# Shaping a minibinder for a rust fungus retropepsin domain protein

Our target is a retropepsin domain-containing protein from the myrtle rust fungus, Austropuccinia psidii MF-1.

Target sequence: MTVCIDNSQHPLIIDSGAHCSIVATNCLDNHFPNWEKQLLPTKAKNFESASGKITSIGTIIKEIIIPHRKGNIGLNPQFVVLDDSHIQGFLLGTNYQRMYGIDIYNSRNRHITIGTNKEKKF

Starting binder, 80 residues: SAMVERLREENDELAERILRLRERRQRLHPGPTSPALRALFERLISMNYEIRQGLANGTFDAAGFAAHKRLLAEEEAKDQ

In silico complex, binder last:
């Protein structure tokens, strides 16, 4: 889905197969100048990728604004930053999908709901 | 040195506390972030970054580190 981050439109990937929410350094390098000043060093986490084991660089918080006719939604997920060129943009894992009440419907009318009462469809 | 590494570990623990505070404030105040809350976290993150850089390049600011710890503790106390 397309969302607003730092006043620009970006794809947000809702990934049901990922436990953690992640973003790659190349996405940050391409779109967010000086992102390293926003990085919070956290305990290192090891990840498996197609290119092998990858250690996280740290954590970045990015506010995600989702436009809606009945009022914008603001989310503040914490993204683990990885140096992996196979990762395309911002991936929202199950940790924040559960926290924000995000459900994905893969029926004939594919859509996403956000919130505990599913008032807003996307 | 052992002193610098201990200070770095302490500053990294402050970074973890910033992350936890941000999540707590989001739960208490759902929706788009207010300008005041945005400014607070930009300040906390900037202070943490500056301390980290100072430790790495030998320009550690002890008064700045104390101010960082104080601000974070004050904000954490407001939620209780």
């Amino acid at each position: 889905m397309t969302v607003c981050i730092d006043n620009s439109q970006h794809p947000l990937i809702i990934d049901s197969g990922a436990h953690c929410s992640i973003v790659a350094t190349n996405c940050l390098d391409n779109h967010f100048p000086n992102w390293e000043k926003q990085l919070l060093p956290t305990k290192a986490k090891n990840f498996e990728s197609a290119s092998g084991k990858i250690t996280s660089i740290g954590t970045i918080i990015k506010e995600i604004i989702i436009p809606h006719r009945k009022g914008n939604i603001g989310l503040n997920p914490q993204f683990v930053v990885l140096d992996d060129s196979h990762i395309q943009g911002f991936l929202l894992g199950t940790n924040y999908q559960r926290m924000y009440g995000i459900d994905i419907y893969n029926s004939r009318n594919r859509h996403i709901t956000i919130g505990t009462n599913k008032e807003k469809k996307f | 040195s052992a002193m610098v590494e201990r200070l770095r570990e302490e500053n990294d623990e402050l970074a973890e506390r910033i992350l936890r505070l941000r999540e707590r404030r989001q739960r208490l105040h759902p929706g788009p972030t207010s300008p005041a809350l945005r400014a607070l976290f930009e300040r906390l993150i900037s202070m943490n970054y500056e301390i980290r850089q100072g430790l790495a390049n030998g320009t550690f600011d002890a008064a700045g580190f104390a101010a960082h710890k104080r601000l974070l503790a004050e904000e954490e106390a407001k939620d209780q």

The site on the target combines hydrophobic Leu40, Pro41 and Ile61 with polar residues such as Gln38, Glu63, Asn76 and Gln78. The binder meets it with two helices and their connecting loop. Nothing here is measured: the structures are computed, and each effect is judged by how a prediction model scores the interface.

## Trial 1: Alanine in place of Glu23

We begin in the binder's first helix, where Glu23 lies against target Gln78 and hydrogen bonds to target Tyr96. Alanine brings a predicted gain and enters the working design.

Ala23 makes no lasting contact. Binder Glu42 now engages target Gln38, while binder Ala15 and Glu16 lose contacts. The benefit may come from how this particular design settles against the site.

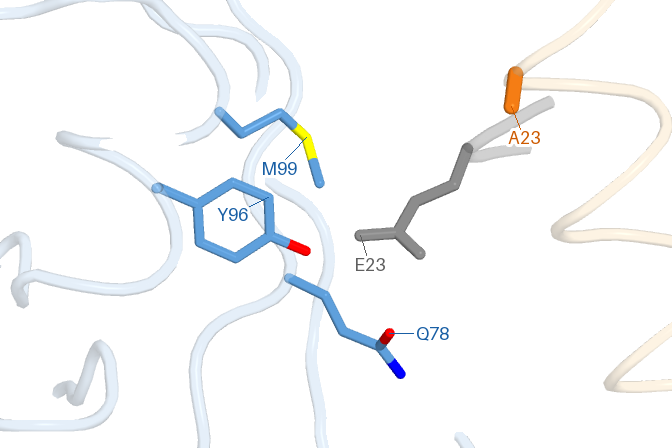
Alanine in place of Glu23 near target Gln78, Tyr96 and Met99, with the old side chain gray, the new one orange and target residues blue. The close-ups each come from a single predicted structure, whose polar contacts are dashed; some don't hold up in repeat predictions, and the text doesn't count them.

## Trial 2: Tyrosine in place of Ile45, leucine in place of Arg52

In the second helix, Ile45 touches target Gln38 and Leu40. Binder Arg52 bonds to the target's Leu39 backbone and rests on its Leu40 and Pro41. Together, the substitutions cause a large predicted loss.

Tyr45 additionally reaches target Ile61, but Leu52 only grazes target Pro41. Losing arginine's hydrogen bond is a plausible cause, though tyrosine's bulk could also matter.

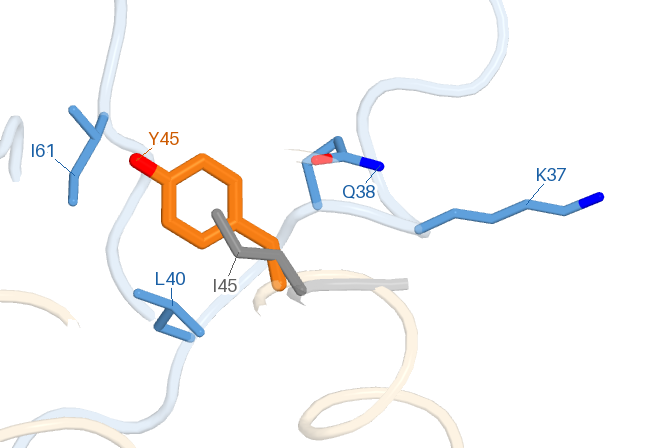
Tyrosine in place of Ile45, with target Lys37, Gln38, Leu40 and Ile61.

## Trial 3: Leucine in place of Thr33

Thr33, in the binder's loop, hydrogen bonds to target Glu63 through both backbone and side chain. The leucine variant is inferior by the score.

Leu33 keeps the backbone bond and leans on Glu63, but has no hydroxyl to offer. In this pose, that polar contact may be worth keeping.

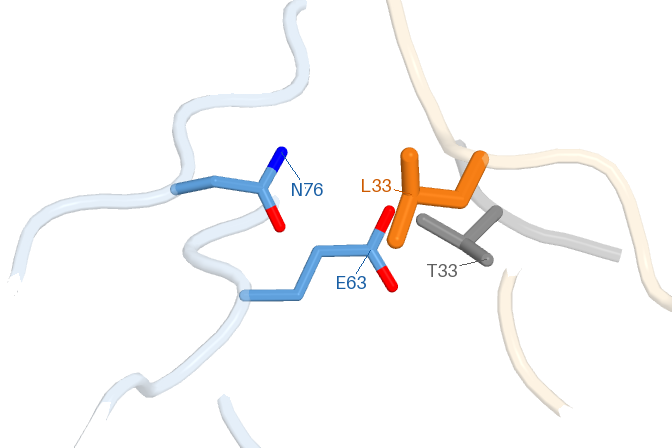
Leucine in place of Thr33, with target Glu63 and Asn76.

## Trial 4: Leucine in place of Thr33, aspartate in place of Glu42

The same loop substitution beside target Glu63 now comes with a shortening of second-helix Glu42, which contacts target Gln38. We see a predicted loss.

Leu33 behaves as before, and Asp42 has no stable partner. The Gln38 contact also disappears with leucine alone, so we cannot single out aspartate.

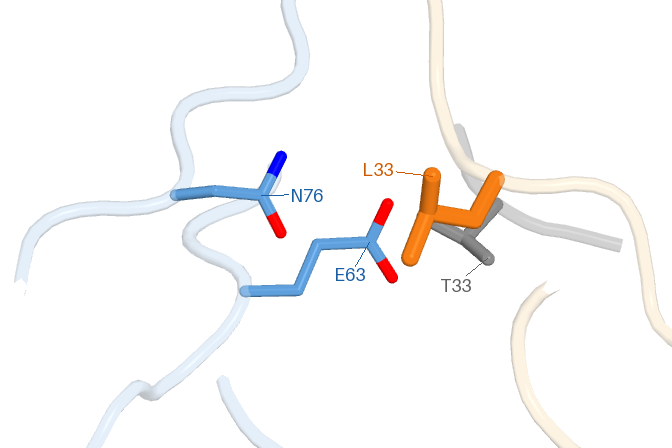
Leucine in place of Thr33, beside target Glu63 and Asn76.

## Trial 5: Glutamate in place of Asp12, leucine in place of Tyr49

Asp12, in the first helix, touches target Pro41, while Tyr49, in the second, lies along target Glu36 and Lys37. By the score, this pair is far inferior.

The binder can no longer be placed with confidence, so there are no reliable contacts to explain why.

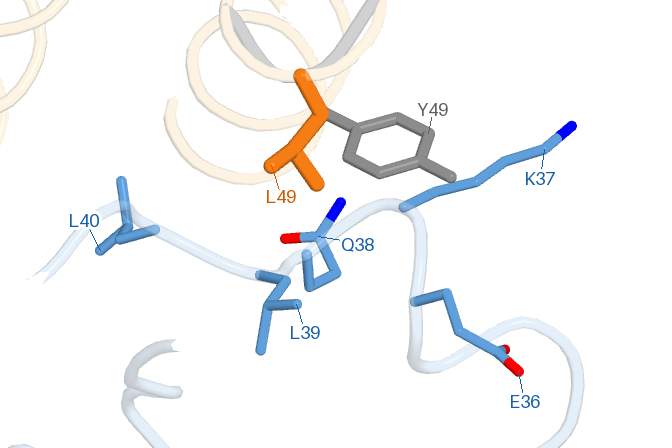
Leucine in place of Tyr49, laid onto the earlier design's pose beside target Glu36 through Leu40.

## Trial 6: Glutamate in place of Asp12, glutamine in place of Ser46

Asp12 again lengthens beside target Pro41, this time along with second-helix Ser46, which just brushes target Lys37 and Gln38. The result is a predicted loss.

Glu12 still touches Pro41, Gln46 finds no steady partner, and binder Glu42 releases target Gln38. Either substitution could be responsible. Since Glu12 permits a defined pose here, suspicion for the previous trial leans toward Leu49.

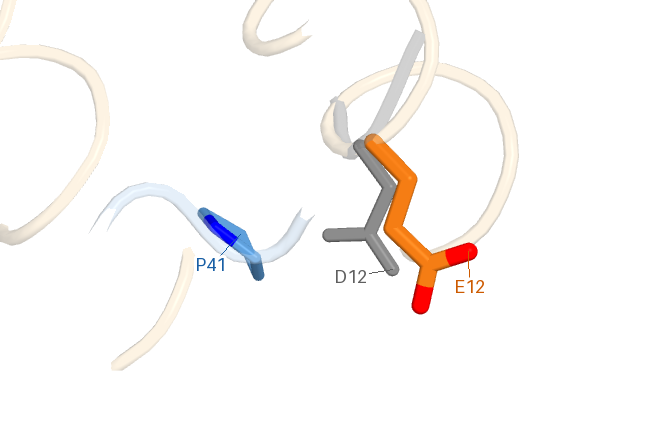
Glutamate in place of Asp12 near target Pro41, with the old binder laid onto the new pose.

## Trial 7: Histidine in place of Arg22

Arg22 reaches from the first helix to rest on target Ile61 and hydrogen bond to target Asn76. Histidine is superior by the score and joins Ala23 in the working design.

The pose shifts. His22 sits against the target's Ile61 and Asn76 and bonds to its Gln78, while binder Ala15 and Ile18 close onto target Leu40. A compact polar ring may let the helix seat better on this mixed surface.

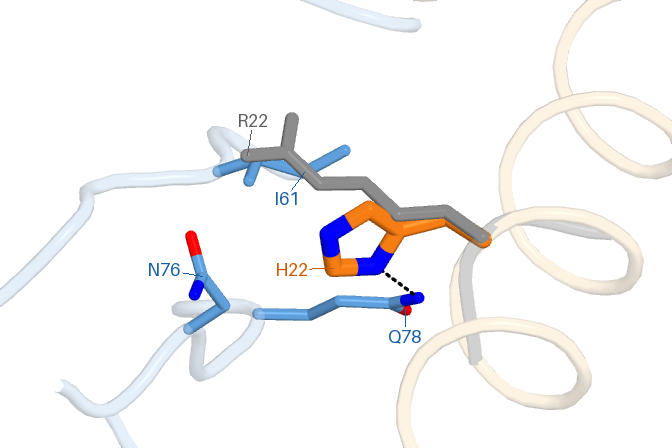
Histidine in place of Arg22 near target Ile61, Asn76 and Gln78, with the old binder laid onto the new pose.

## Trial 8: Arginine in place of Tyr49

Now Tyr49, the ring against target Glu36 and Lys37, changes alone. Arginine gives a predicted loss.

Arg49 still touches Lys37 and adds hydrogen bonds to the target backbone at Glu36 and Leu39. These may not repay losing a broad aromatic face and putting positive charge beside a lysine.

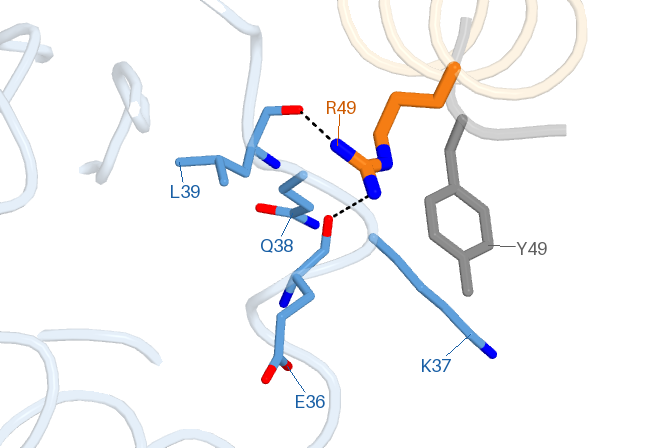
Arginine in place of Tyr49, with target Glu36, Lys37, Gln38 and Leu39.

## Trial 9: Glutamine in place of Glu13, tyrosine in place of Glu16

In the first helix, Glu13 has no regular partner, whereas Glu16 touches target Thr42 and bonds to the backbone of target Lys43. The score is essentially unchanged, and the working design stands.

Gln13 stays free, and Tyr16 spreads across target Pro41, Thr42 and Lys43. Added packing perhaps offsets the lost bond.

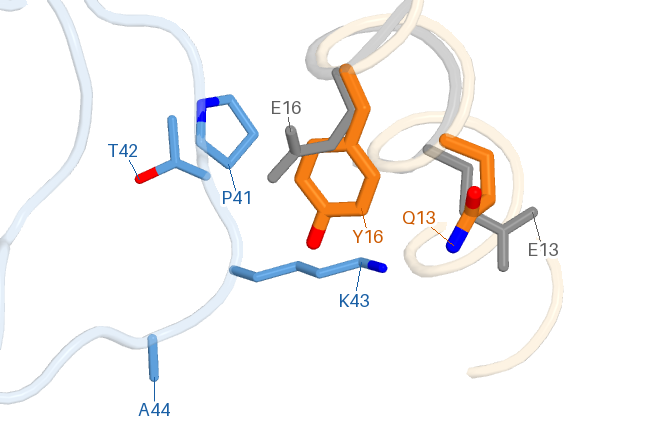
Tyrosine in place of Glu16 and glutamine in place of Glu13, with target Pro41 through Ala44.

## Trial 10: Asparagine in place of Asp12

This substitution removes the charge from the binder residue resting on target Pro41. The prediction comes out about level, so Asp12 stays.

Asn12 makes the same contact, suggesting that charge matters little here.

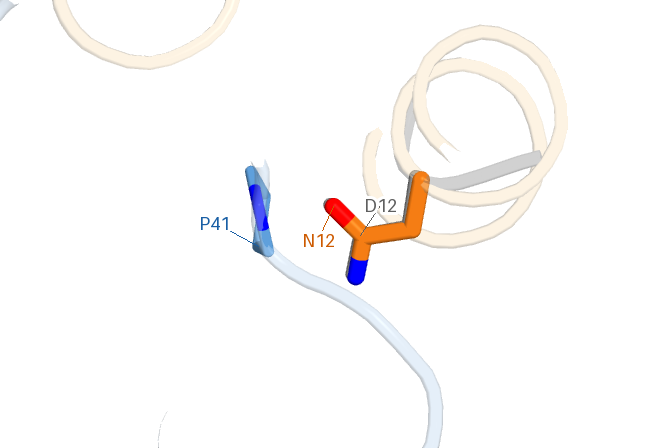
Asparagine in place of Asp12, with target Pro41.

## Trial 11: Serine in place of Gly31

In the binder's loop, the Gly31 backbone hydrogen bonds to target Asn76. Serine yields neither a predicted gain nor a loss, and is not kept.

Ser31 gives up that bond and only skims target Gly74, so the bond appears dispensable.

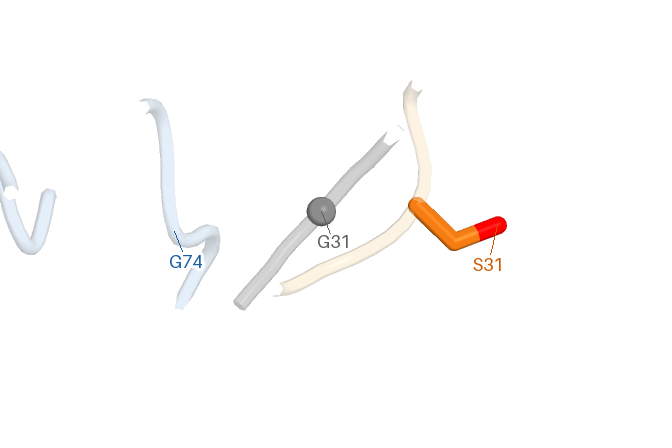
Serine in place of Gly31, with target Gly74.

## Trial 12: Lysine in place of Glu16

Here the charge reverses at Glu16, the binder's contact with target Thr42 and the Lys43 backbone. The variant roughly ties with the working design, which is retained.

Lys16 hardly reaches Lys43. As with tyrosine, the indifference suggests that glutamate's contacts contribute little.

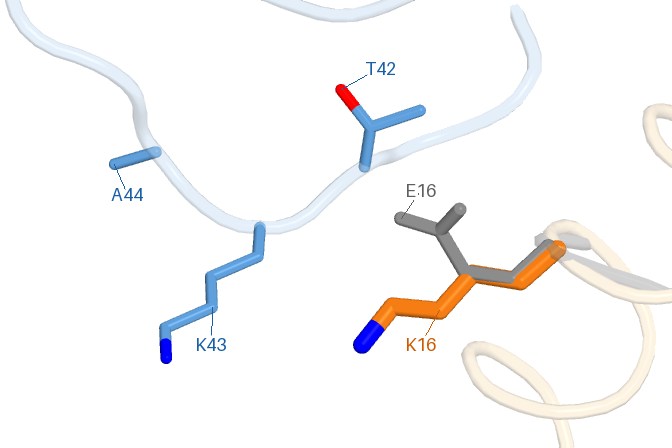
Lysine in place of Glu16, with target Thr42, Lys43 and Ala44.

## Trial 13: Tryptophan in place of His22

His22 rests on target Ile61 and Asn76 and bonds to target Gln78. Enlarging its ring produces a large predicted loss.

Trp22 touches all three and bonds to the Asn76 backbone, but the Gln78 bond disappears, as does one between binder Gln26 and target Tyr100. With arginine also behind histidine, this position seems to prefer modest size and well-placed polar atoms.

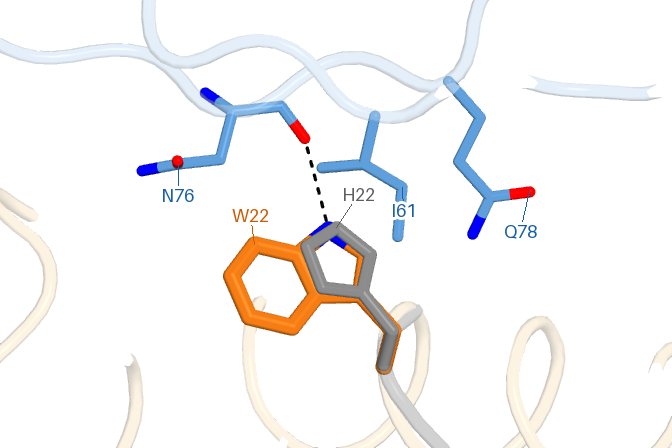
Tryptophan in place of His22, with target Ile61, Asn76 and Gln78.

## Trial 14: Glutamate in place of Ala23, leucine in place of Thr33

Binder Ala23 scarcely meets target Gln78, and binder Thr33 now bonds to target Asn76 and, through its backbone, target Glu63. The pair delivers a predicted gain, and both substitutions are carried forward.

Glu23, the original residue, only brushes target Gln78 and Met99. Leu33 trades the hydrogen bonds for packing against Asn76, and binder His22 now bonds to Asn76 and presses on Gln78.

Both residues were disfavored alongside Arg22, so the pose that comes with histidine may change what suits these positions. We cannot credit either substitution alone.

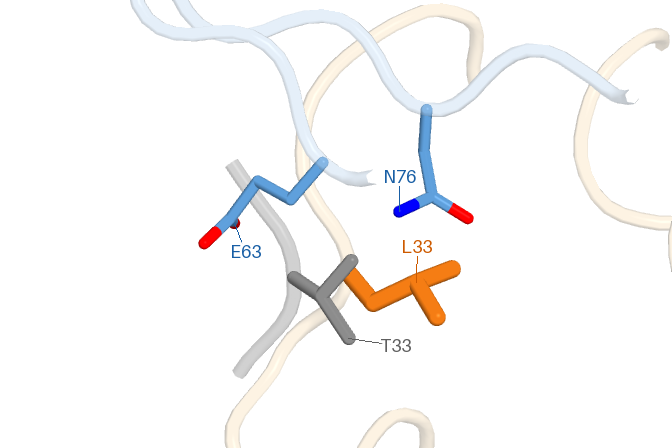
Leucine in place of Thr33, near target Glu63 and Asn76.

## Trial 15: Valine in place of Ile45

Binder Ile45, lying on target Gln38 and Leu40, is trimmed by one carbon. The score barely moves, and isoleucine remains.

Val45 preserves both contacts, so a smaller branched side chain apparently suffices.

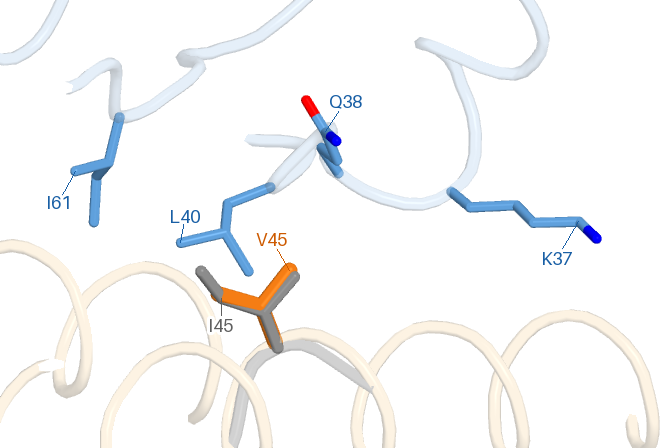
Valine in place of Ile45, with target Lys37, Gln38, Leu40 and Ile61.

## Trial 16: Aspartate in place of Asn48

Asn48, in the second helix, sits against target Leu40. Aspartate, nearly identical in shape, is far inferior by the score and is dropped.

No reliable pose emerges, so contacts cannot explain this. One possibility is the cost of burying a negative charge against leucine.

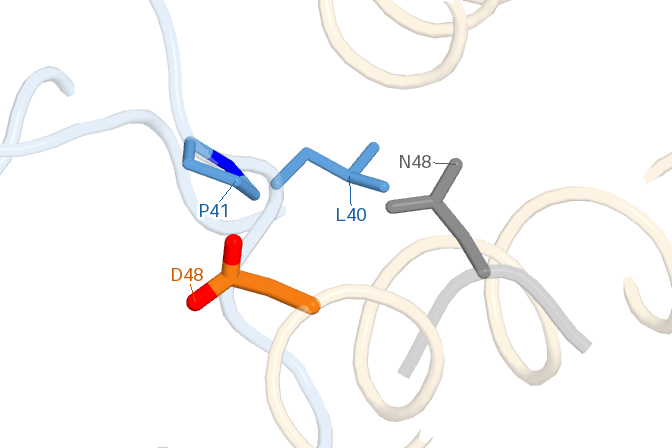
Aspartate in place of Asn48, laid onto the earlier design's pose beside target Leu40 and Pro41.

## What this target wants from a binder

The best design comes from trial 14, with histidine in place of Arg22 and leucine in place of Thr33. It is far superior to the start by the score, and its interface is confidently predicted.

Final sequence: SAMVERLREENDELAERILRLHERRQRLHPGPLSPALRALFERLISMNYEIRQGLANGTFDAAGFAAHKRLLAEEEAKDQ

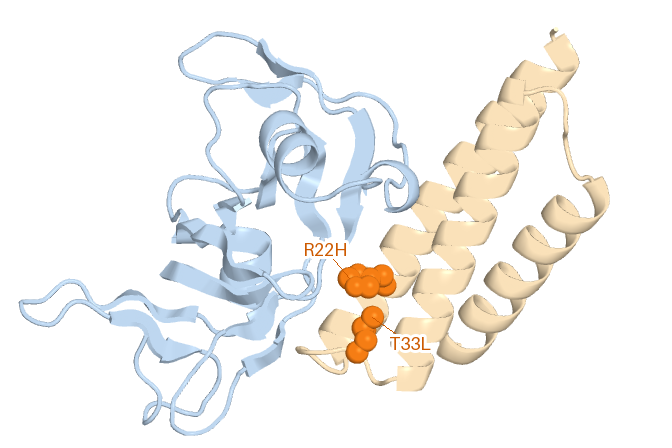
The whole final complex, with the target pale blue, the binder pale orange and side chains that differ from the start as orange spheres.

The predictions favor covering target Leu40 with uncharged side chains, here binder Ala15, Ile18, Leu19, Ile45 and Asn48. The first three are untested by substitution, while position 45 accepts isoleucine or valine. They also favor tyrosine at binder position 49, along target Glu36 and Lys37, and, less certainly, arginine at 52, bonding to the target backbone.

At target Ile61, Asn76 and Gln78, the preference is for a compact polar ring at binder position 22. Leucine at 33 is favored only in the company of His22 and Glu23, among the combinations tried. Binder positions 12, 13, 16 and 31 tolerate some variation.

The predictions argue against tryptophan at 22, aspartate at 48, arginine at 49, and the pairs Tyr45 with Leu52 and Glu12 with Leu49. They also suggest revisiting a rejected substitution once the pose has shifted.